Side-chain swaps in a nanobody designed against serine O-acetyltransferase

An arginine on a helix marks one edge of the site on this Bacillota serine O-acetyltransferase, a surface otherwise made largely of loops and strands bearing lysines, polar groups and aliphatic side chains. Structures and outcomes are all computed, not measured, with each effect inferred by comparing predicted interfaces.

Target sequence: MSIFKELLYWKNNSPSKSYLGVLINPNYHSLIVFRFANFLYRHKVLFLPKILWYINRIIFSIDIDYRASIGKNFMIIHGIGIVIGKNVVIGKNCKVYQNCTLGGNGKSKKIDNVKVTMPIIGNNTAIYSNSTIIGPVLIGNNVIIGAATTIVKDIPDNVIVYEKKNIHKVNIHK

Starting nanobody: QVQLVESGGGLVQAGGSLRLSCAASGSTDIDFFIGWYRQAPGKQRELVAAIADDGYTLYADSVKGRFTLSRDNAKNTVYLQMNSLKPEDTAVYYCNVFPRSDYWGQGTQVTVSS

Predicted structure:
């Protein structure tokens, strides 16, 4: 029943608010390919998960490693250029926009005596376009990562993270 | 907040086995990523292992190969199977949201005698 619950979630959170709109959405198709590849991997199926991962990259330009751990109700928004690496952890009710990278940086750290090498992202977190989360970082619950933001440090719960990039001055022609 | 209740602790001889249970109270589902922690007397609480709802697991080096996490979503319960127990595993064991939680339950005592 989790497949039907995730479809309902996409319906309720998509602009069209329709099941047909979701079922023809290539981002939803890519998620389903990942879910199937991940299921096969977790059940010790060799070979086929890697083929499905390769198909995702070719058809959708979405590179979600089949060994990533992604919670329920994951939304992919304009998914072109998404990279989610092996053993990245993403909680439930998260969404990721185009051109985001979640991956390692060749480093590790111990969190409470456990070695971590990849990002761990909490629940209800949104990662807006062109953002990069790199290395063994902990991202909390209910976080918004604004567009074009690079994260290399842990982020607490319930915050909005953004990079201050623009200075707006009135352009008065005088 | 989900209230988590630990159970299954006890006294066991070295080399023995125990199975700990972590159940969510009420009608709320157990969280996506649940960790088992332990705290020996005079030491800081440390993560032993963590499990996601898809079965992805992390283990501390000291328990790899001896401890196995499992998850029963129908019973809303996470289990820690502890085999080949050593006296060094003696501690109070807690389950909680990983990696962050402000609330800790009573825990369950595990005592391994030599």
């Amino acid at each position: 029943m989790s497949i039907f619950k995730e479809l309902l979630y996409w319906k309720n959170n998509s602009p069209s608010k329709s099941y047909l709109g979701v079922l023809i959405n290539p981002n939803y198709h890519s998620l389903i390919v990942f879910r199937f590849a991940n299921f096969l991997y977790r059940h010790k199926v060799l070979f086929l998960p890697k083929i499905l991962w390769y198909i995702n990259r070719i058809i959708f330009s979405i590179d979600i490693d089949y060994r990533a751990s992604i919670g329920k109700n994951f939304m992919i928004i304009h998914g072109i250029g998404i990279v989610i690496g092996k053993n990245v952890v993403i909680g439930k009710n998260c969404k990721v926009y185009q051109n985001c990278t979640l991956g390692g940086n060749g480093k590790s750290k111990k969190i409470d005596n456990v070695k971590v090498t990849m990002p761990i992202i909490g629940n209800n977190t949104a990662i807006y376009s062109n953002s990069t989360i790199i290395g063994p970082v902990l991202i909390g619950n209910n976080v918004i990562i604004g567009a074009a933001t690079t994260i290399v440090k842990d982020i607490p719960d319930n915050v909005i993270v953004y990079e201050k990039k623009n200075i707006h001055k009135v352009n008065i022609h005088k | 907040q989900v209230q988590l209740v630990e159970s299954g602790g006890g006294l066991v001889q070295a080399g023995g086995s125990l199975r700990l249970s972590c159940a969510a109270s009420g009608s709320t589902d157990i969280d996506f990523f649940i960790g088992w922690y332990r705290q020996a007397p005079g030491k800081q609480r440390e993560l032993v292992a963590a499990i996601a709802d898809d079965g992805y697991t992390l283990y501390a080096d000291s328990v790899k190969g001896r401890f196995t996490l499992s998850r029963d979503n129908a019973k809303n319960t996470v289990y820690l199977q502890m085999n080949s127990l050593k006296p060094e595993d003696t501690a109070v064991y807690y389950c909680n949201v990983f990696p962050r939680s402000d609330y800790w339950g009573q825990g369950t005592q595990v005592t391994v005698s030599s």

Residues are numbered sequentially along each chain, without an antibody numbering scheme. Every swap is in the nanobody, and each variant is compared with the parent sequence, the best design up to that point.

(1) D29->E in CDR1 is combined with A52->H in CDR2. The old residues only graze target K72 and S69, respectively. For this variant, the predicted strength of binding grows. E29 forms a salt bridge with K72 and H52 a hydrogen bond with S69. Binder D31 also settles against K72, while binder F32 leaves target I70, G71 and G91. Longer polar side chains probably close two gaps, although their contributions cannot be separated. Both swaps enter the parent sequence.

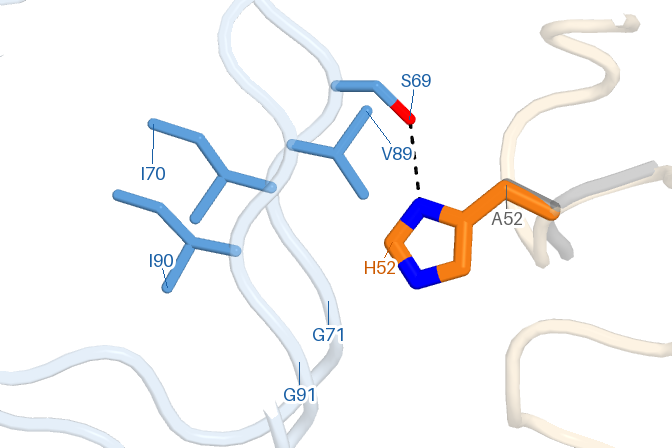
A52->H near target S69, I70 and V89, with the old side chain gray, the new one orange and target residues blue. Throughout, dashed lines are the polar contacts of just the one model drawn; the description keeps to bonds found in a majority of the models.

(2) D54->Y in CDR2 accompanies R100->M in CDR3. D54 makes a salt bridge with target R42 and both packs against and hydrogen-bonds to target S69, while R100 rests on target L138. Following these swaps, the modelled complex is much less stable, with no reliable placement of the nanobody. Loss of the charge pair with R42 is a plausible cause, but R100->M may contribute. Neither swap is kept.

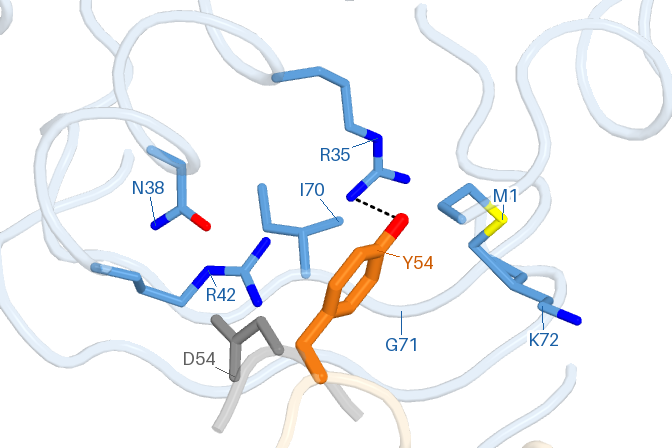
D54->Y near target R35, N38 and R42.

(3) F32->W in CDR1 is paired with D53->H in CDR2. F32 has no consistent target contact in the parent sequence, and D53 only brushes target M1 and K72. For predicted binding, the pair is roughly neutral. W32 just reaches target K92, and H53 lies against target I70 and G71, hydrogen-bonding to the I70 backbone. Binder P99 and R100 pick up target I120 and D157, respectively. These added contacts bring no evident net benefit, and the parent sequence stands.

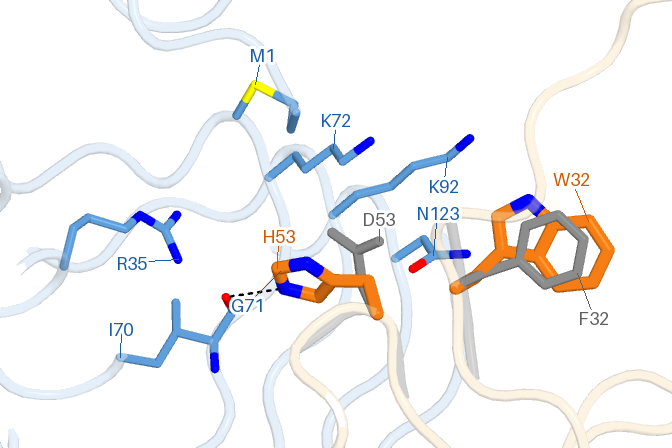
D53->H and F32->W near target I70, G71 and K92.

(4) D31->E in CDR1 comes with Y56->G in CDR2. D31 forms salt bridges with target K72 and K92, and Y56 lies across target R42, S69, N87 and V89. Owing to these swaps, the predicted complex weakens sharply and has no dependable pose. Glutamate preserves the charge, whereas glycine removes a whole ring and loosens the backbone. Y56->G is therefore the likelier cause, though it is not isolated. The variant is discarded.

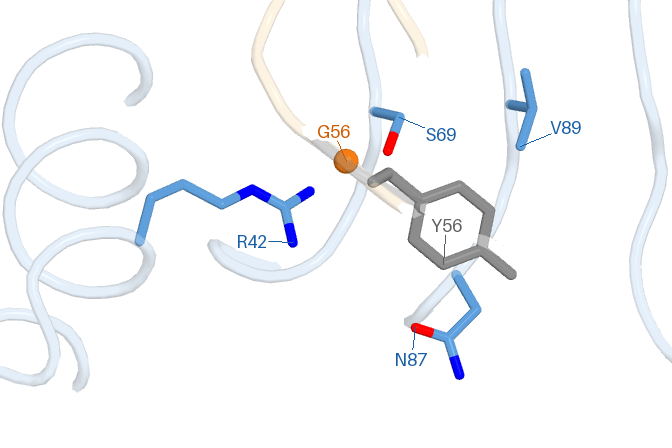
Y56->G near target R42, S69, N87 and V89.

(5) R100->V alone alters the CDR3 residue that rests on target L138. For this variant, predicted affinity relative to the parent sequence falls steeply, and no convincing complex emerges. The contact with L138 does not explain this, since valine should suit a leucine neighbor. Arginine's charge or its influence on loop shape may matter, which would also fit the methionine in variant 2. R100 is retained.

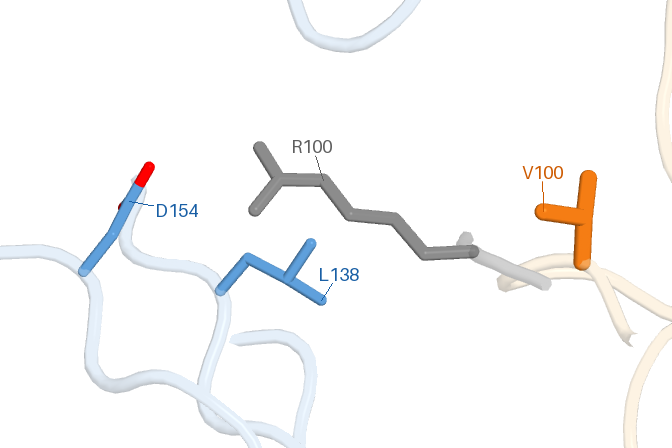
R100->V near target L138 and D154.

(6) F32->Y adds a hydroxyl to a CDR1 ring with no steady partner, and L58->F enlarges a CDR2 residue packed against target V114. The prediction flags this pair as probably far looser than the parent sequence, with its docking unresolved. Since position 32 accommodates tryptophan in variant 3, crowding of V114 by F58 is a reasonable suspicion, though the hydroxyl cannot be excluded. Both swaps are dropped.

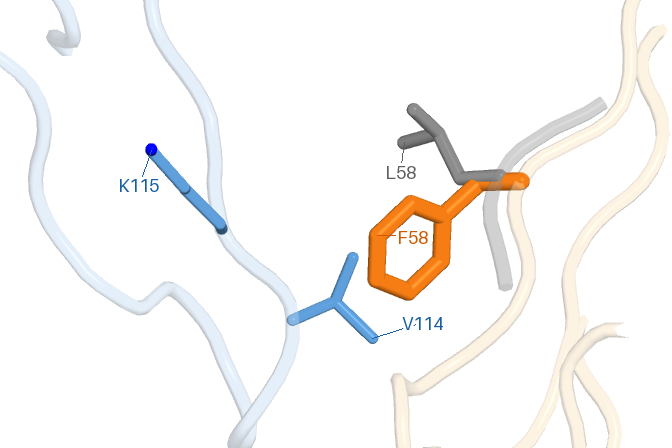
L58->F near target V114 and K115, with the variant superposed on the earlier design's pose.

(7) F33->L in CDR1 is joined by P99->R in CDR3. F33 contacts target V89 and I120, and P99 contacts target L138. For this variant, binding is predicted to grow stronger. L33 keeps only V89, while R99 lies along target I111 and L138 and forms a salt bridge with target D112. Elsewhere, binder F32 gains target G91 and I121, D31 shifts its packing from K72 to K92, and Y56 and F98 lose their packing on R42 and I111, respectively. Arginine plausibly suits this spot because its aliphatic stem can cover hydrophobic residues while its tip reaches an acid, but the gain belongs to the pair. Both swaps are carried forward.

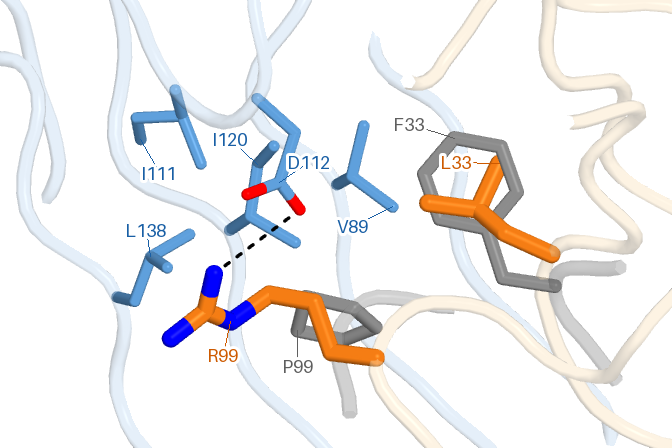
P99->R and F33->L near target V89, I111, D112, I120 and L138.

(8) D31->Y replaces the CDR1 carboxylate that pairs with target K72 and K92. Following this single swap, the complex is predicted to be far less stable, and the nanobody finds no clear position. A bulky neutral ring probably cannot stand in for a small anion shared between two lysines. The parent sequence keeps D31.

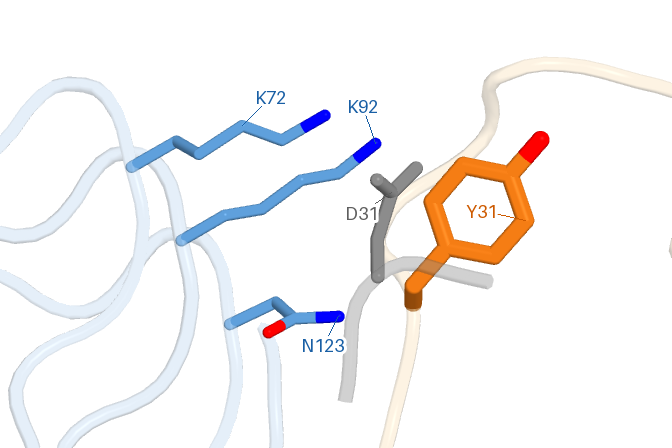
D31->Y near target K72, K92 and N123, with the variant overlaid on the earlier design's pose.

(9) D54->Q and Y56->T both lie in CDR2. D54 engages target R42 and S69, and Y56 now covers target S69, N87 and V89. For predicted binding, the combination is severely detrimental, leaving no trustworthy pose. Glutamine can hydrogen-bond but cannot form a salt bridge, and threonine offers much less surface than tyrosine, so either loss could be responsible. Neither swap is adopted.

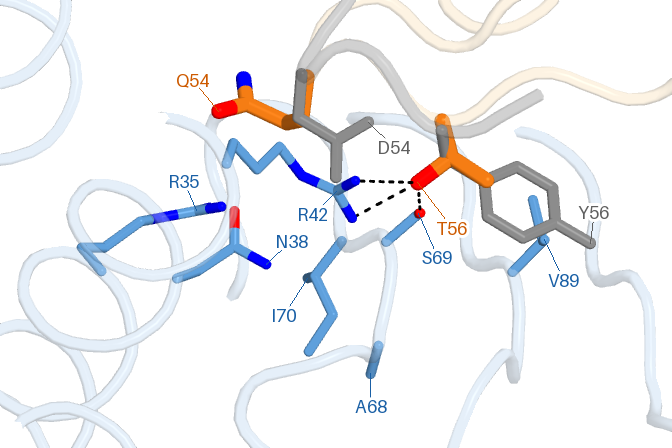
D54->Q and Y56->T near target R42, S69 and V89.

(10) E29->D shortens the CDR1 acid paired with target K72, and L58->Y puts a ring in place of the CDR2 leucine against target V114. Owing to these swaps, the modelled complex weakens greatly. The nanobody adopts a different pose, in which D29 has no stable partner and Y58 lies on target P156 and V159. Aspartate may be too short to reach K72 and a ring too large beside V114, echoing variants 1 and 6. The parent sequence is unchanged.

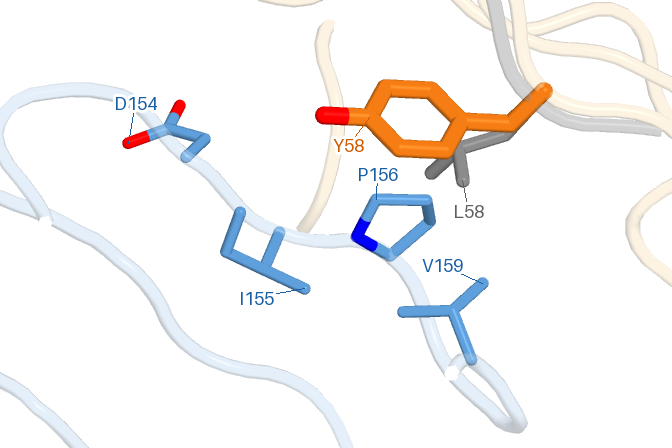
L58->Y near target P156 and V159, with the old binder superposed on the new pose.

(11) D54->Q is combined with Y56->S, altering the CDR2 acid that meets target R42 and the ring that spans target S69, N87 and V89. For this variant, expected affinity falls far below that of the parent sequence, and the binding geometry is uncertain. As with threonine, a small hydroxyl side chain apparently fails to replace the ring, or to offset the missing charge at position 54. The variant is set aside.

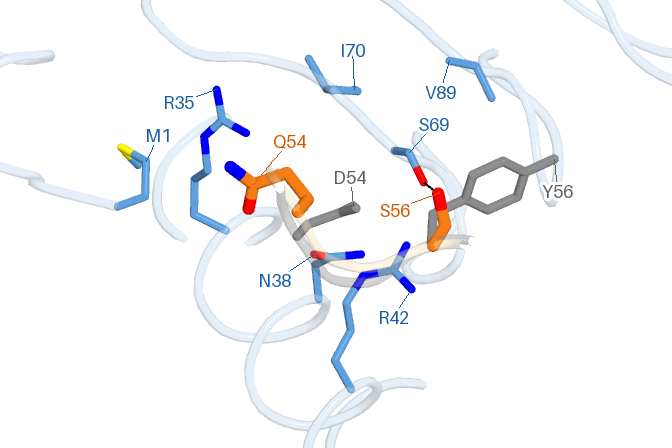
D54->Q and Y56->S near target R42, S69 and V89.

(12) Y56->V in CDR2 accompanies R99->L in CDR3. Y56 packs against target S69, N87 and V89, while R99 contacts target I111 and L138 and pairs with D112. The pair is flagged as probably much looser than the parent sequence, and no credible pose is predicted. Both replacements are hydrophobic, but valine lacks the ring's breadth and leucine lacks arginine's reach and charge. Either could account for the result, and neither is kept.

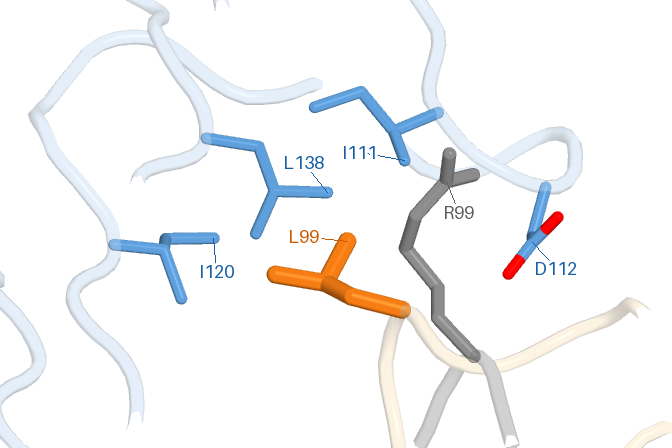
R99->L near target I111, D112, I120 and L138.

(13) F98->Y adds a hydroxyl to the CDR3 ring seated against target I120 and L138. For this variant, the computed strength of binding shrinks drastically, with no well-defined complex. Because nothing else changes, the position appears highly selective. The hydroxyl may clash or become buried among aliphatic side chains without a hydrogen-bond partner. F98 stays.

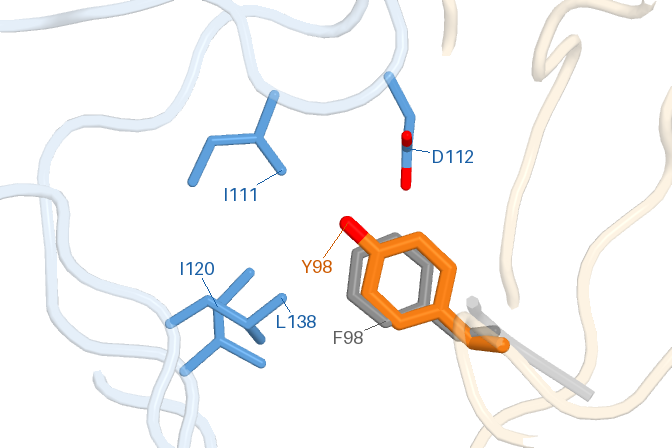
F98->Y near target I111, I120 and L138.

(14) F98->H places a smaller, polar ring at the same contact with target I120 and L138. Following this swap, the modelled complex is much less stable and again lacks a reliable pose. Histidine and tyrosine differ from phenylalanine in opposite directions in size, yet both add polarity, which suggests that this patch prefers a nonpolar ring. The swap is rejected.

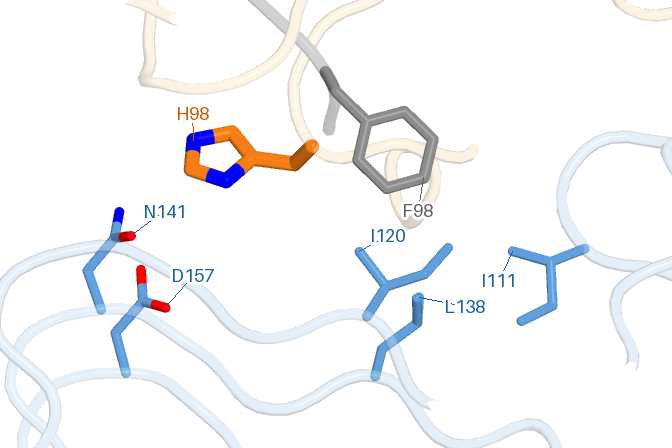
F98->H near target I111, I120 and L138.

(15) Y56->T and L58->K alter the CDR2 residues that cover target S69, N87 and V89 and target V114, respectively. For binding, the pair is predicted to be strongly detrimental, and the nanobody cannot be placed with confidence. Besides removing the ring, the variant puts a positive charge at a hydrophobic contact close to target K115, which may add repulsion. The two effects are not separated, and the parent sequence stands.

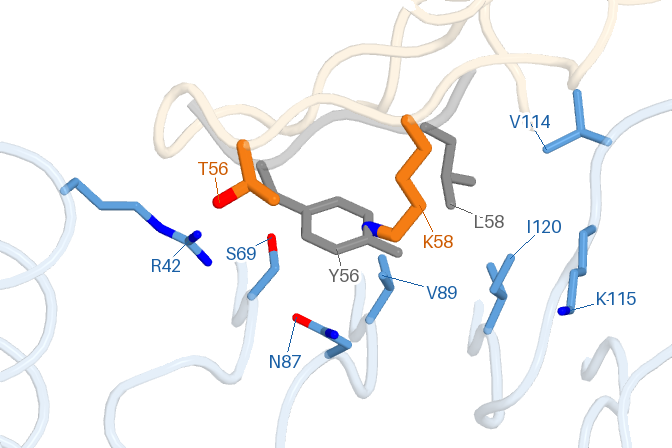
L58->K and Y56->T near target S69, V89, V114 and K115, with the variant overlaid on the earlier design's pose.

(16) D31->F and F32->L are neighbors in CDR1. D31 bridges target K72 and K92, and F32 now lies on target G91, I121 and G122. Owing to these swaps, the complex is expected to weaken severely, and no settled pose is found. Replacing the acid with a ring could suffice, as in variant 8, so little can be inferred about leucine at position 32. Neither swap is retained.

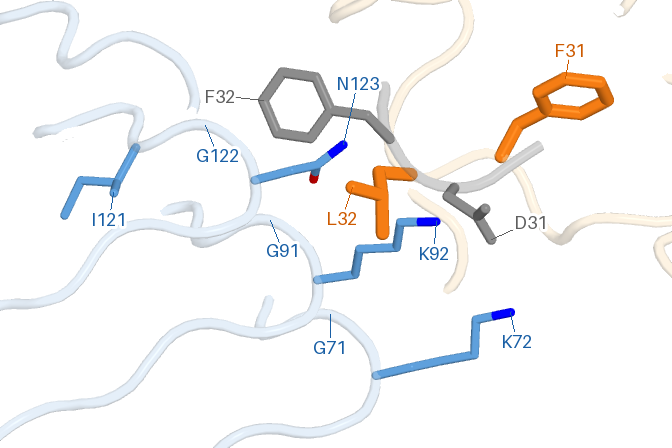
F32->L and D31->F near target K72, G91, K92 and I121, with the variant superposed on the earlier design's pose.

(17) D54->Y with Y56->S puts a tyrosine at the CDR2 position paired with target R42 and removes the one covering target S69, N87 and V89. For this variant, predicted affinity falls far beneath that of the parent sequence, without a dependable docking. A ring at position 54 presumably restores neither the salt bridge nor the packing lost at position 56. The variant is discarded.

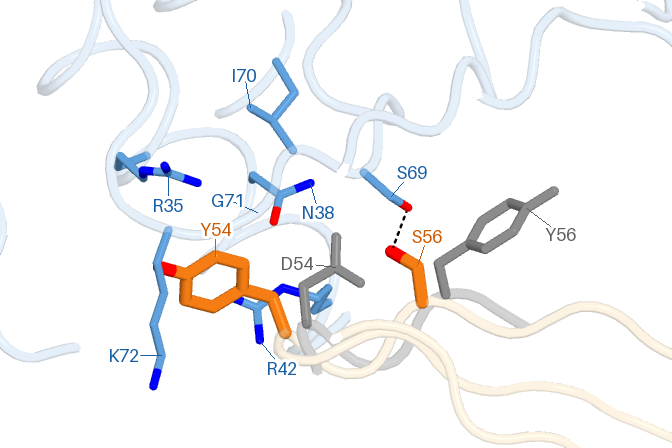
D54->Y and Y56->S near target R42, S69 and I70.

(18) F32->D exchanges the CDR1 ring on target G91, I121 and G122 for a small acid. The prediction flags this variant as probably tighter than the parent sequence. D32 forms a salt bridge with target K92 and a hydrogen bond with target N123. Binder D31 regains its packing on K72, framework residues E46 and L47 add contacts with target D112, and L33 loses target V89. This lysine-rich edge seems better served by charge pairing than by an aromatic ring whose contacts vary from model to model. The swap is kept.

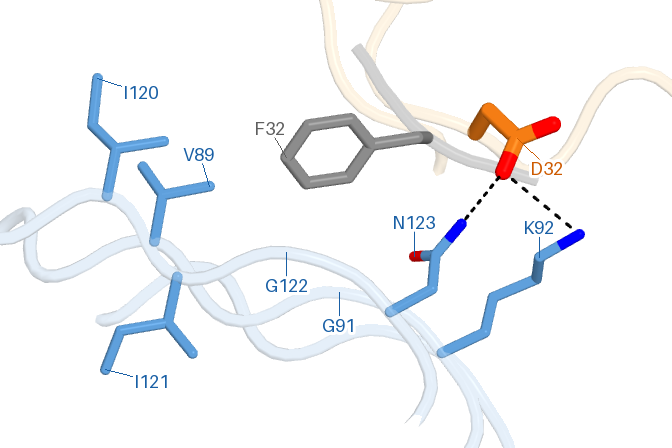
F32->D near target G91, K92, I121 and N123.

The best design overall is variant 18, which carries D29->E, F32->D, F33->L, A52->H and P99->R. Its interface is modelled with confidence, and it is predicted to bind far better than the starting nanobody.

Final nanobody: QVQLVESGGGLVQAGGSLRLSCAASGSTEIDDLIGWYRQAPGKQRELVAAIHDDGYTLYADSVKGRFTLSRDNAKNTVYLQMNSLKPEDTAVYYCNVFRRSDYWGQGTQVTVSS

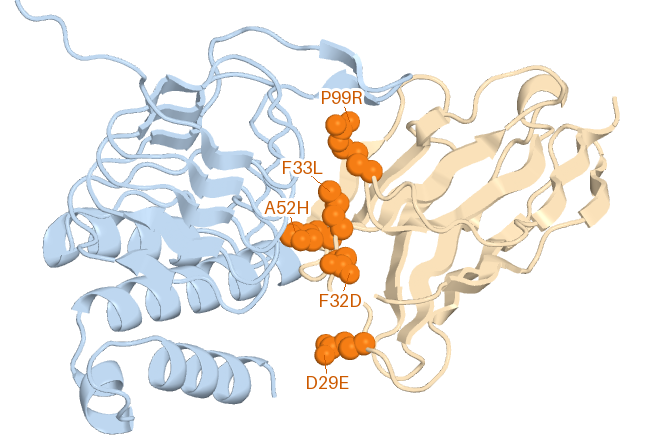
The whole final complex, with the target pale blue, the binder pale orange and the side chains that differ from the start as orange spheres.

Against this target, the predictions favor an acidic CDR1 facing the lysines, with binder E29 reaching target K72, D31 bridging K72 and K92, and D32 engaging K92 and N123. In CDR2 they favor H52 for hydrogen bonding to target S69, D54 opposite R42, a broad Y56 ring over R42, S69, N87 and V89, and an aliphatic L58 against V114. These CDR2 preferences rest on paired swaps and are less certain individually. Framework residues E46, L47, A60 and D61 hold the target stretch from I111 to V114 in the model, but are untested.

In CDR3, the predictions favor a nonpolar F98 against target I111 and I120, followed by two arginines. R99, introduced together with L33, rests on target L138, although its salt bridge with D112 is absent from the final model. R100 appears to matter for reasons its contacts do not reveal. The changes to avoid on this evidence are an aromatic residue at position 31, a polar ring at 98 and loss of arginine at 100, and, more tentatively, a neutral residue at 54, a small one at 56, and a ring or positive charge at 58.